# Substitutions in a nanobody against a Paraburkholderia peptide synthase

The starting design was a nanobody (VHH) with this sequence: QVKLEESGGGLVQAGGSLRLSCAASGRTLSSYDVGWFRQTPGKERELVAAIFSSGGRTHYADSVKGRFTISRDNAKSTVYLQMNSLKPEDTAVYYCAALSGSTRRIYWGPGTQVTVSS

Its target was a siderophore-related nonribosomal peptide synthase from Paraburkholderia, possibly a single domain of it: MNGEVTELRDHAFARAAEANAHKDAESTELSAAIRCEAATRARVAISHQRLLRQRALVHGLAVGGVDQSFARHCLQGLEDSFHALSLIWEMRLHKLDALLDSEAR

Here is the predicted structure of the unmutated complex.
Amino acid sequence: MNGEVTELRDHAFARAAEANAHKDAESTELSAAIRCEAATRARVAISHQRLLRQRALVHGLAVGGVDQSFARHCLQGLEDSFHALSLIWEMRLHKLDALLDSEAR
Amino acid sequence: QVKLEESGGGLVQAGGSLRLSCAASGRTLSSYDVGWFRQTPGKERELVAAIFSSGGRTHYADSVKGRFTISRDNAKSTVYLQMNSLKPEDTAVYYCAALSGSTRRIYWGPGTQVTVSS
Repeated sequence: MNGEVTELRDHAFARAAEANAHKDAESTELSAAIRCEAATRARVAISHQRLLRQRALVHGLAVGGVDQSFARHCLQGLEDSFHALSLIWEMRLHKLDALLDSEAR
Repeated sequence: QVKLEESGGGLVQAGGSLRLSCAASGRTLSSYDVGWFRQTPGKERELVAAIFSSGGRTHYADSVKGRFTISRDNAKSTVYLQMNSLKPEDTAVYYCAALSGSTRRIYWGPGTQVTVSS
């Protein structure tokens, strides 16, 4: 998929591994932030898969010379949803960064 | 539910300053992570700055570090974005948004236009 999702996914994996290593010694706030990031990450992954499937459908209709207007309308909705979820995920990852950096000090 | 309203936008010359406000009604923002986002026509909305619900911890996009400062006044249920040394590339609609730790939803304000003239 695109580089933005891959970069967020790679960052999320690294931060989740670090957060899990601190879990037993951490505050209630860090524990909640870990759970919120993981839940959002799962939703982003589902939304991404739906987006990829719809892109493939639109492409196949276009190649086949079939009317793609309805499929493109649905695609726009999925793109908007994926972007909104990605913004939420970015916020939650930066919160983890801030909490983990504070704990390391 | 949280209802957000931005204010403080407008036209300013390059090098100038503006202070944006994001006020909540119905609930306080004290338990929310709050972010400022911006969007130019034809581009996706992007995160500018965030202030998290605990400890006053913050995050800034690289493009605004050192120029913008986000702050929170819980007594007034308001989050501010102080924007200094403004550049024409800062021109955008600015949105505030709130996330609670317990929900998967983001609550958006309607946005305020910031225009920086050269």

All structures and outcomes here came from a prediction model, and none was measured. Numbering is sequential along each chain and follows no antibody scheme.

The nanobody lay along a helical face of the target. Its framework residues Phe37, Glu44, Arg45 and Leu47 covered target His83, Leu87, Glu90 and Met91. Of its three binding loops, CDR1 reached target Lys95, CDR2 lay mainly along target His94 to Ser102, and CDR3 met target Arg43, Ile88, Met91 and Arg92. Each nanobody mutant was built from the current lead, initially the starting design, and compared with it.

1. The first mutant had histidine in place of Leu99 and glutamate in place of Gly101, both in CDR3. The leucine had rested on target Ile88 and Met91, while the glycine grazed target Cys36. Computed binding held about level, and neither substitution was kept. His99 left target Met91 and hydrogen-bonded to target Arg92, and Glu101 formed a salt bridge with target Lys95. These polar gains may have offset lost hydrophobic packing.

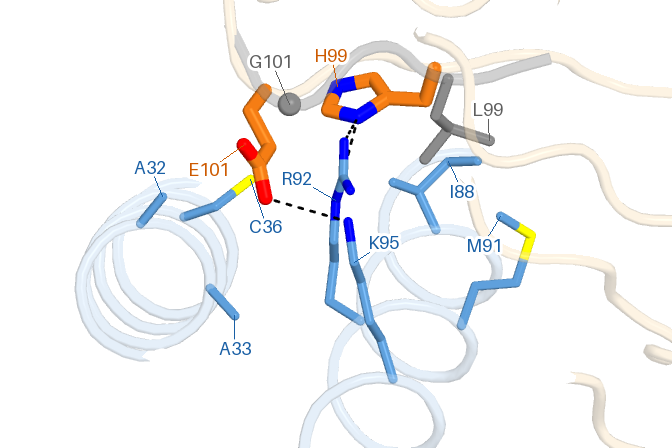
Histidine in place of Leu99 and glutamate in place of Gly101 near target Cys36, Ile88, Arg92 and Lys95, with old side chains gray, new ones orange and target residues blue. Only one of the repeated predictions is pictured each time, with dashes for its possible hydrogen bonds; the text goes by what most predictions agree on, which may be fewer bonds.

2. Valine in place of Asp33, in CDR1, was paired with aspartate in place of Leu99. Asp33 had formed a salt bridge with target Lys95, and the leucine had touched target Ile88 and Met91. Computed binding went down sharply, and no reliable pose emerged. Losing the bridge or placing a charge on a hydrophobic patch could each have been responsible.

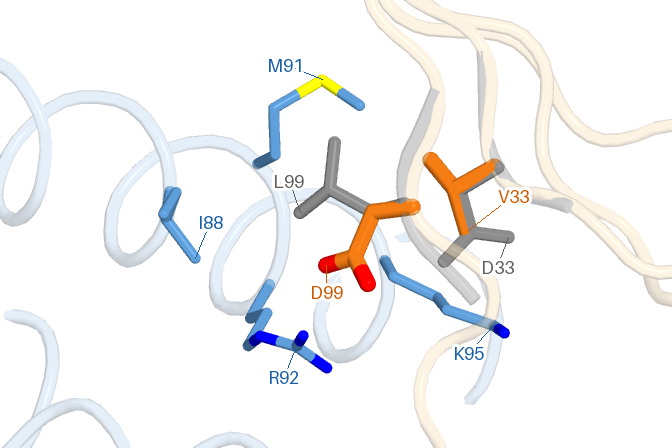
Valine in place of Asp33 and aspartate in place of Leu99, overlaid on the earlier pose near target Ile88, Met91 and Lys95.

3. CDR2 received histidine in place of Phe52, whose ring had lain against target His94, Lys95 and Ala98. A large drop in computed binding followed. The mutant could not be placed with confidence, suggesting that a smaller, more polar ring was a poor match for this surface.

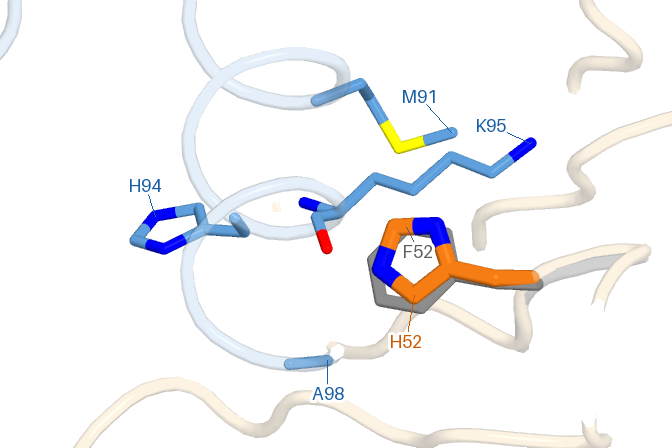
Histidine in place of Phe52, overlaid on the earlier pose near target His94, Lys95 and Ala98.

4. This mutant combined proline in place of Gly55, in CDR2, with valine in place of Thr103, in CDR3. The glycine had no consistent partner, and the threonine had made a backbone hydrogen bond to target Arg92. Computed binding went up, and the mutant became the current lead. Val103 leaned on target Arg43, Pro55 found no steady contact, and binder Arg45 lost its contacts with target His83 and Leu87. Either added packing or a stiffer loop might have helped.

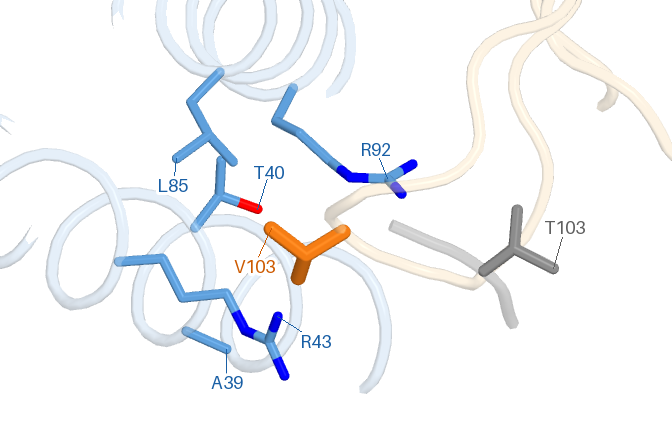
Valine in place of Thr103 near target Arg43 and Arg92, with the old binder overlaid on the new pose.

5. Glutamine was tried in place of Leu99, which had sat against target Ile88 and Met91. This sent computed binding down. Gln99 retained only target Met91, and although binder Arg45 regained its contacts, a polar amide probably suited the hydrophobic patch less well than leucine.

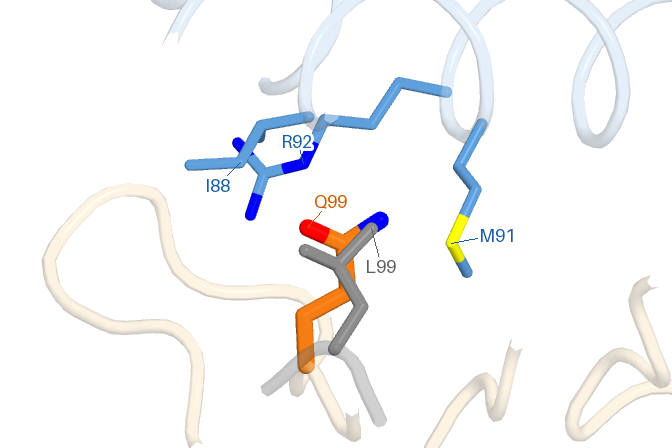
Glutamine in place of Leu99 near target Ile88, Met91 and Arg92.

6. Proline went in place of Arg104, a CDR3 residue whose positive charge had been close to that of target Arg43. Computed binding rose, and the proline was carried forward. It nestled against the same arginine, plausibly relieving repulsion while also restraining the loop.

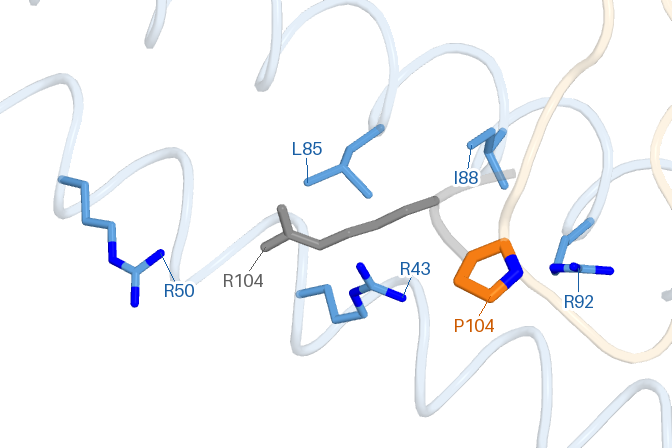
Proline in place of Arg104 near target Arg43, Leu85 and Ile88.

7. Further along CDR3 came phenylalanine in place of Ile106, which had touched target Ile88. Computed binding went up, making this the current lead. The ring spanned target Arg43, Leu85 and Ile88, probably filling space that isoleucine could not reach. CDR2 contacts also shifted: Pro55 now met target Ala98, and a backbone hydrogen bond from Ser54 to target Lys95 replaced the bond from Ser53.

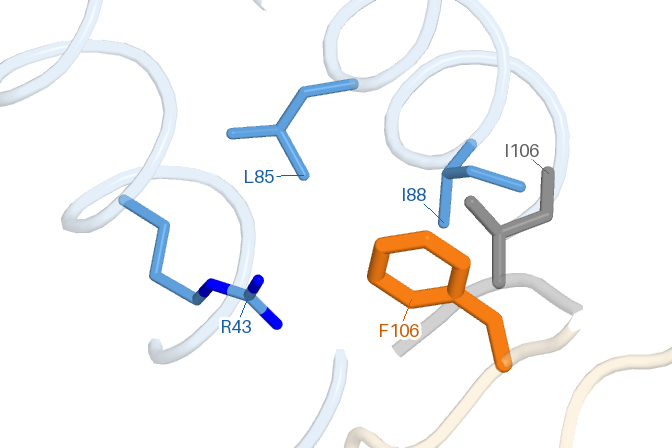
Phenylalanine in place of Ile106 near target Arg43, Leu85 and Ile88, with the old binder overlaid on the new pose.

8. Isoleucine was put in place of Ser100, whose backbone in CDR3 had hydrogen-bonded to target Arg92. Computed binding fell. Ile100 had no lasting target contact, although neighboring Gly101 took up a backbone bond to that arginine. The bulky, branched side chain may have disturbed the loop without adding packing.

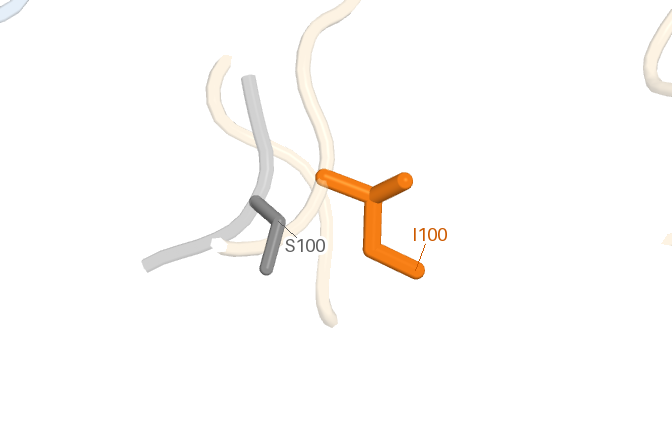
Isoleucine in place of Ser100, with no target residue near enough to be drawn.

9. The next mutant carried tryptophan in place of Phe106, which had covered target Arg43, Leu85 and Ile88. Computed binding was essentially unchanged, so phenylalanine stayed. Trp106 covered the same residues, while binder Arg105 lost a backbone hydrogen bond to target Arg92. The larger ring apparently fitted but offered no net gain.

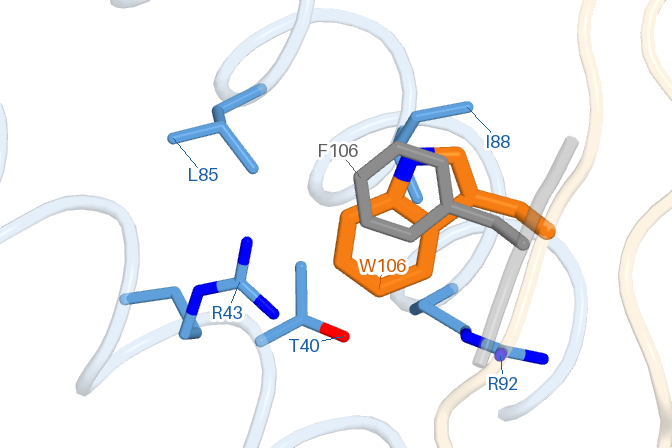
Tryptophan in place of Phe106 near target Arg43, Leu85, Ile88 and Arg92.

10. Arginine returned in place of Pro104, which by now rested on target Cys36 and Ala39. Computed binding went down steeply. The nanobody adopted a different pose, with Arg104 in a salt bridge to target Glu90. Restored repulsion from target Arg43, or a looser loop, may have undermined the previous arrangement.

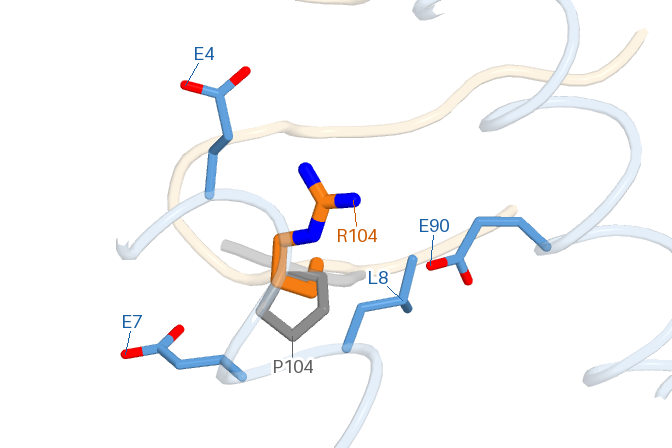
Arginine in place of Pro104 near target Glu4, Glu7 and Glu90, with the old binder overlaid on the new pose.

11. At the start of CDR2, phenylalanine stood in place of Ala50, which had contacted target Met91. The result was far lower computed binding. Phe50 still touched that methionine, but binder Leu47, Ser54 and Pro55 lost contacts with target Glu90, Lys95 and Ala98, respectively. The ring was probably too large for the space.

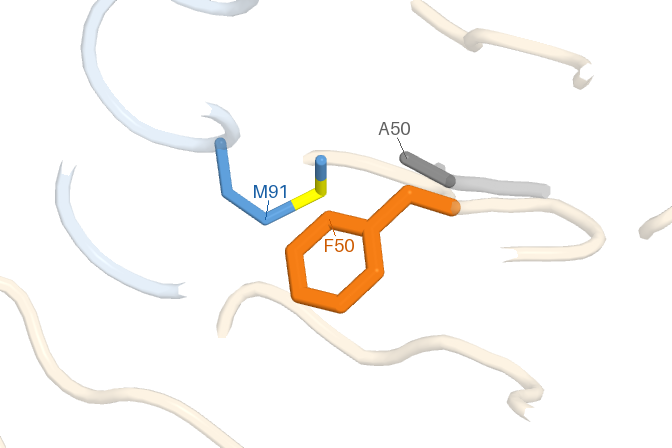
Phenylalanine in place of Ala50 beside target Met91.

12. Alanine in place of Leu99 accompanied methionine in place of Phe106. The leucine had touched target Ile88, Met91 and Arg92, and the phenylalanine target Arg43, Leu85 and Ile88. Computed binding dropped a long way. Ala99 only brushed target Arg92, and Met106 settled on target Ile88 and Met91. Thinner hydrophobic packing was a likely cause, though the two substitutions could not be judged separately.

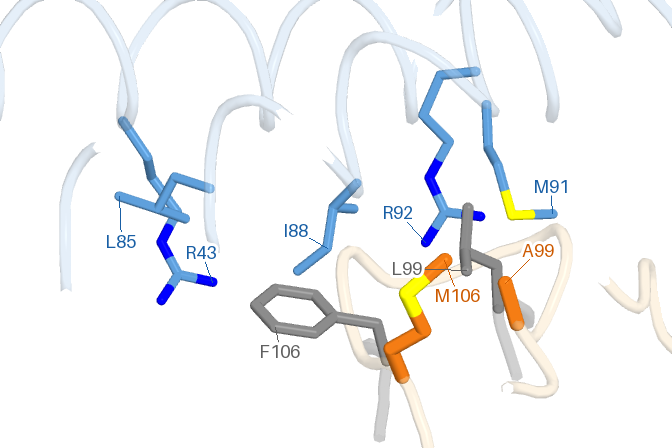
Alanine in place of Leu99 and methionine in place of Phe106 near target Arg43, Leu85, Ile88 and Met91.

13. Glycine was put back in place of Pro55, which now lay against target Ala98 and the target's own Leu99. Computed binding declined. Gly55 made no stable contact, and binder Ser54 lost its backbone bond to target Lys95. Proline therefore contributed in the current lead, presumably through packing and loop rigidity.

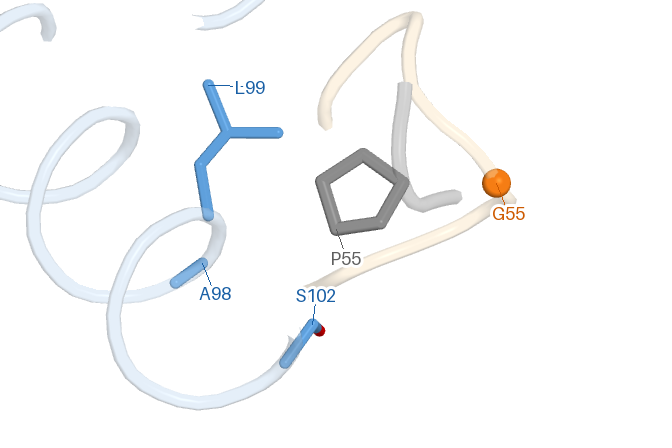
Glycine in place of Pro55 near target Ala98, Leu99 and Ser102.

14. Tyrosine was tested in place of Pro104, the residue adjoining target Cys36 and Ala39. Computed binding went down. Tyr104 reached target Ala39, Thr40 and Arg43, but binder Arg45, Ser54 and Pro55 lost contacts as others formed. Since an uncharged replacement also fell short, proline's compact shape or backbone restraint probably mattered too.

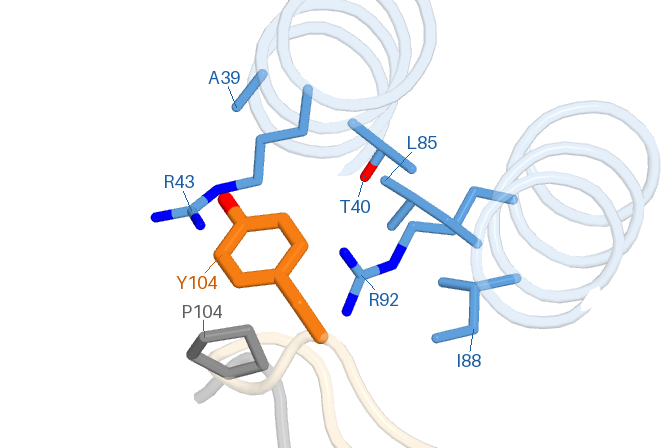
Tyrosine in place of Pro104 near target Ala39, Thr40 and Arg43, with the old binder overlaid on the new pose.

15. This mutant had methionine in place of Asp33, the salt-bridge partner of target Lys95. Computed binding fell heavily, and the model gave no dependable pose. Methionine cannot pair with a lysine's charge, so this single substitution pointed to the bridge as an anchor.

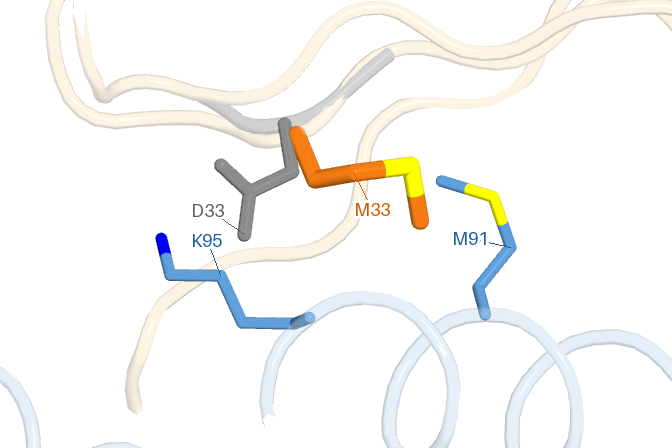
Methionine in place of Asp33, overlaid on the earlier pose near target Met91 and Lys95.

16. Aspartate went in place of Ser53, a CDR2 residue in marginal contact with target Lys95. Computed binding hardly moved, and serine was retained. Asp53 likewise only skimmed the lysine, apparently too poorly positioned for a salt bridge. Contacts gained by binder Arg57 may have balanced losses elsewhere in CDR2.

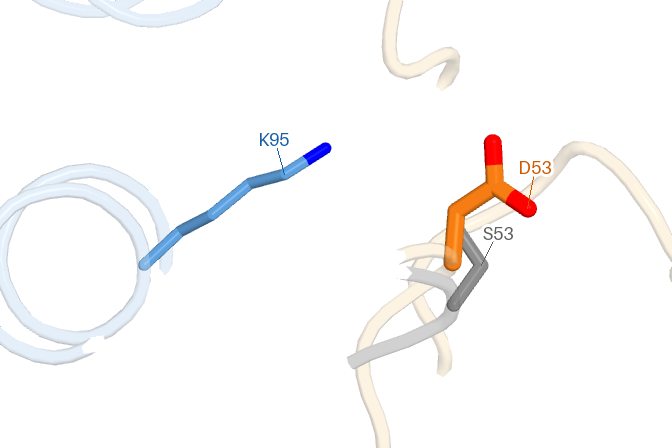
Aspartate in place of Ser53 near target Lys95.

17. Isoleucine was introduced in place of Ser54, whose backbone had hydrogen-bonded to target Lys95. Computed binding stayed about the same, and the current lead stood. Ile54 lay against target Lys95, Ala98 and Leu99, while binder Pro55 lost the latter two. One residue seemed simply to have taken over its neighbor's packing.

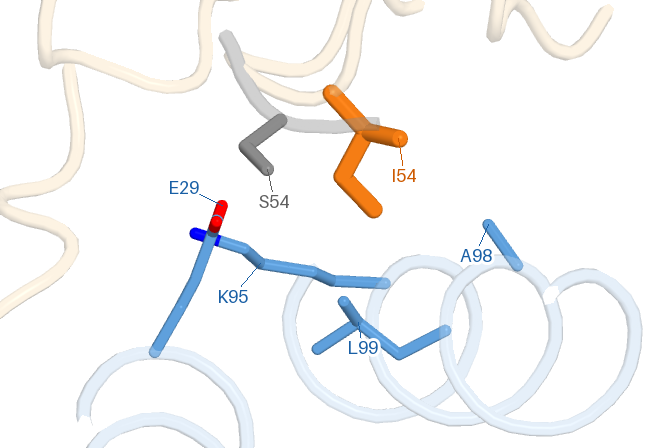
Isoleucine in place of Ser54 near target Glu29, Lys95, Ala98 and Leu99.

The best design overall was mutant 7, with proline in place of Gly55, valine in place of Thr103, proline in place of Arg104 and phenylalanine in place of Ile106. Its computed binding was far above that of the starting design, and its interface was predicted with confidence.

Its sequence was: QVKLEESGGGLVQAGGSLRLSCAASGRTLSSYDVGWFRQTPGKERELVAAIFSSPGRTHYADSVKGRFTISRDNAKSTVYLQMNSLKPEDTAVYYCAALSGSVPRFYWGPGTQVTVSS

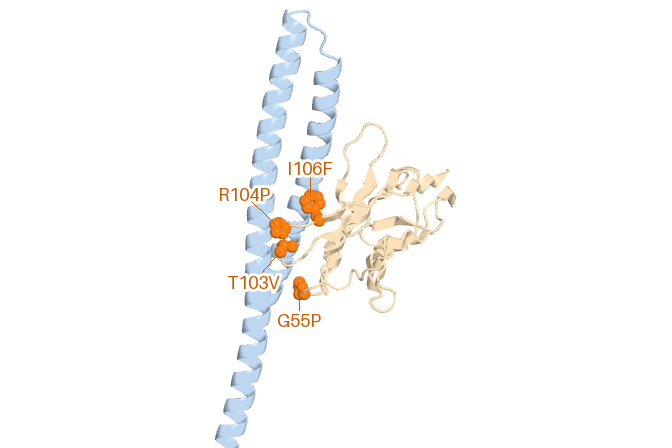
The whole final complex, with the target pale blue, the binder pale orange and the side chains that differ from the start as orange spheres.

Against this target, the predictions favored a negative charge at binder position 33 to pair with target Lys95, and phenylalanine at binder position 52 against target His94, Lys95 and Ala98. The hydrophobic patch of target Leu85, Ile88 and Met91 was well served by binder Leu99 and an aromatic ring at binder position 106, with framework Phe37 and Trp108 packing alongside. Proline was preferred at binder positions 55 and 104, and the CDR3 backbone held target Arg92 through hydrogen bonds. Binder Val103 took part in those bonds, but its substitution was never tested alone.

The predictions argued against removing the binder's charge at position 33, adding bulk at positions 50 or 100, or placing a positive charge near target Arg43. They also generally disfavored smaller or more polar residues at the main hydrophobic contacts. A new contact often brought no gain in computed binding when existing ones were lost with it.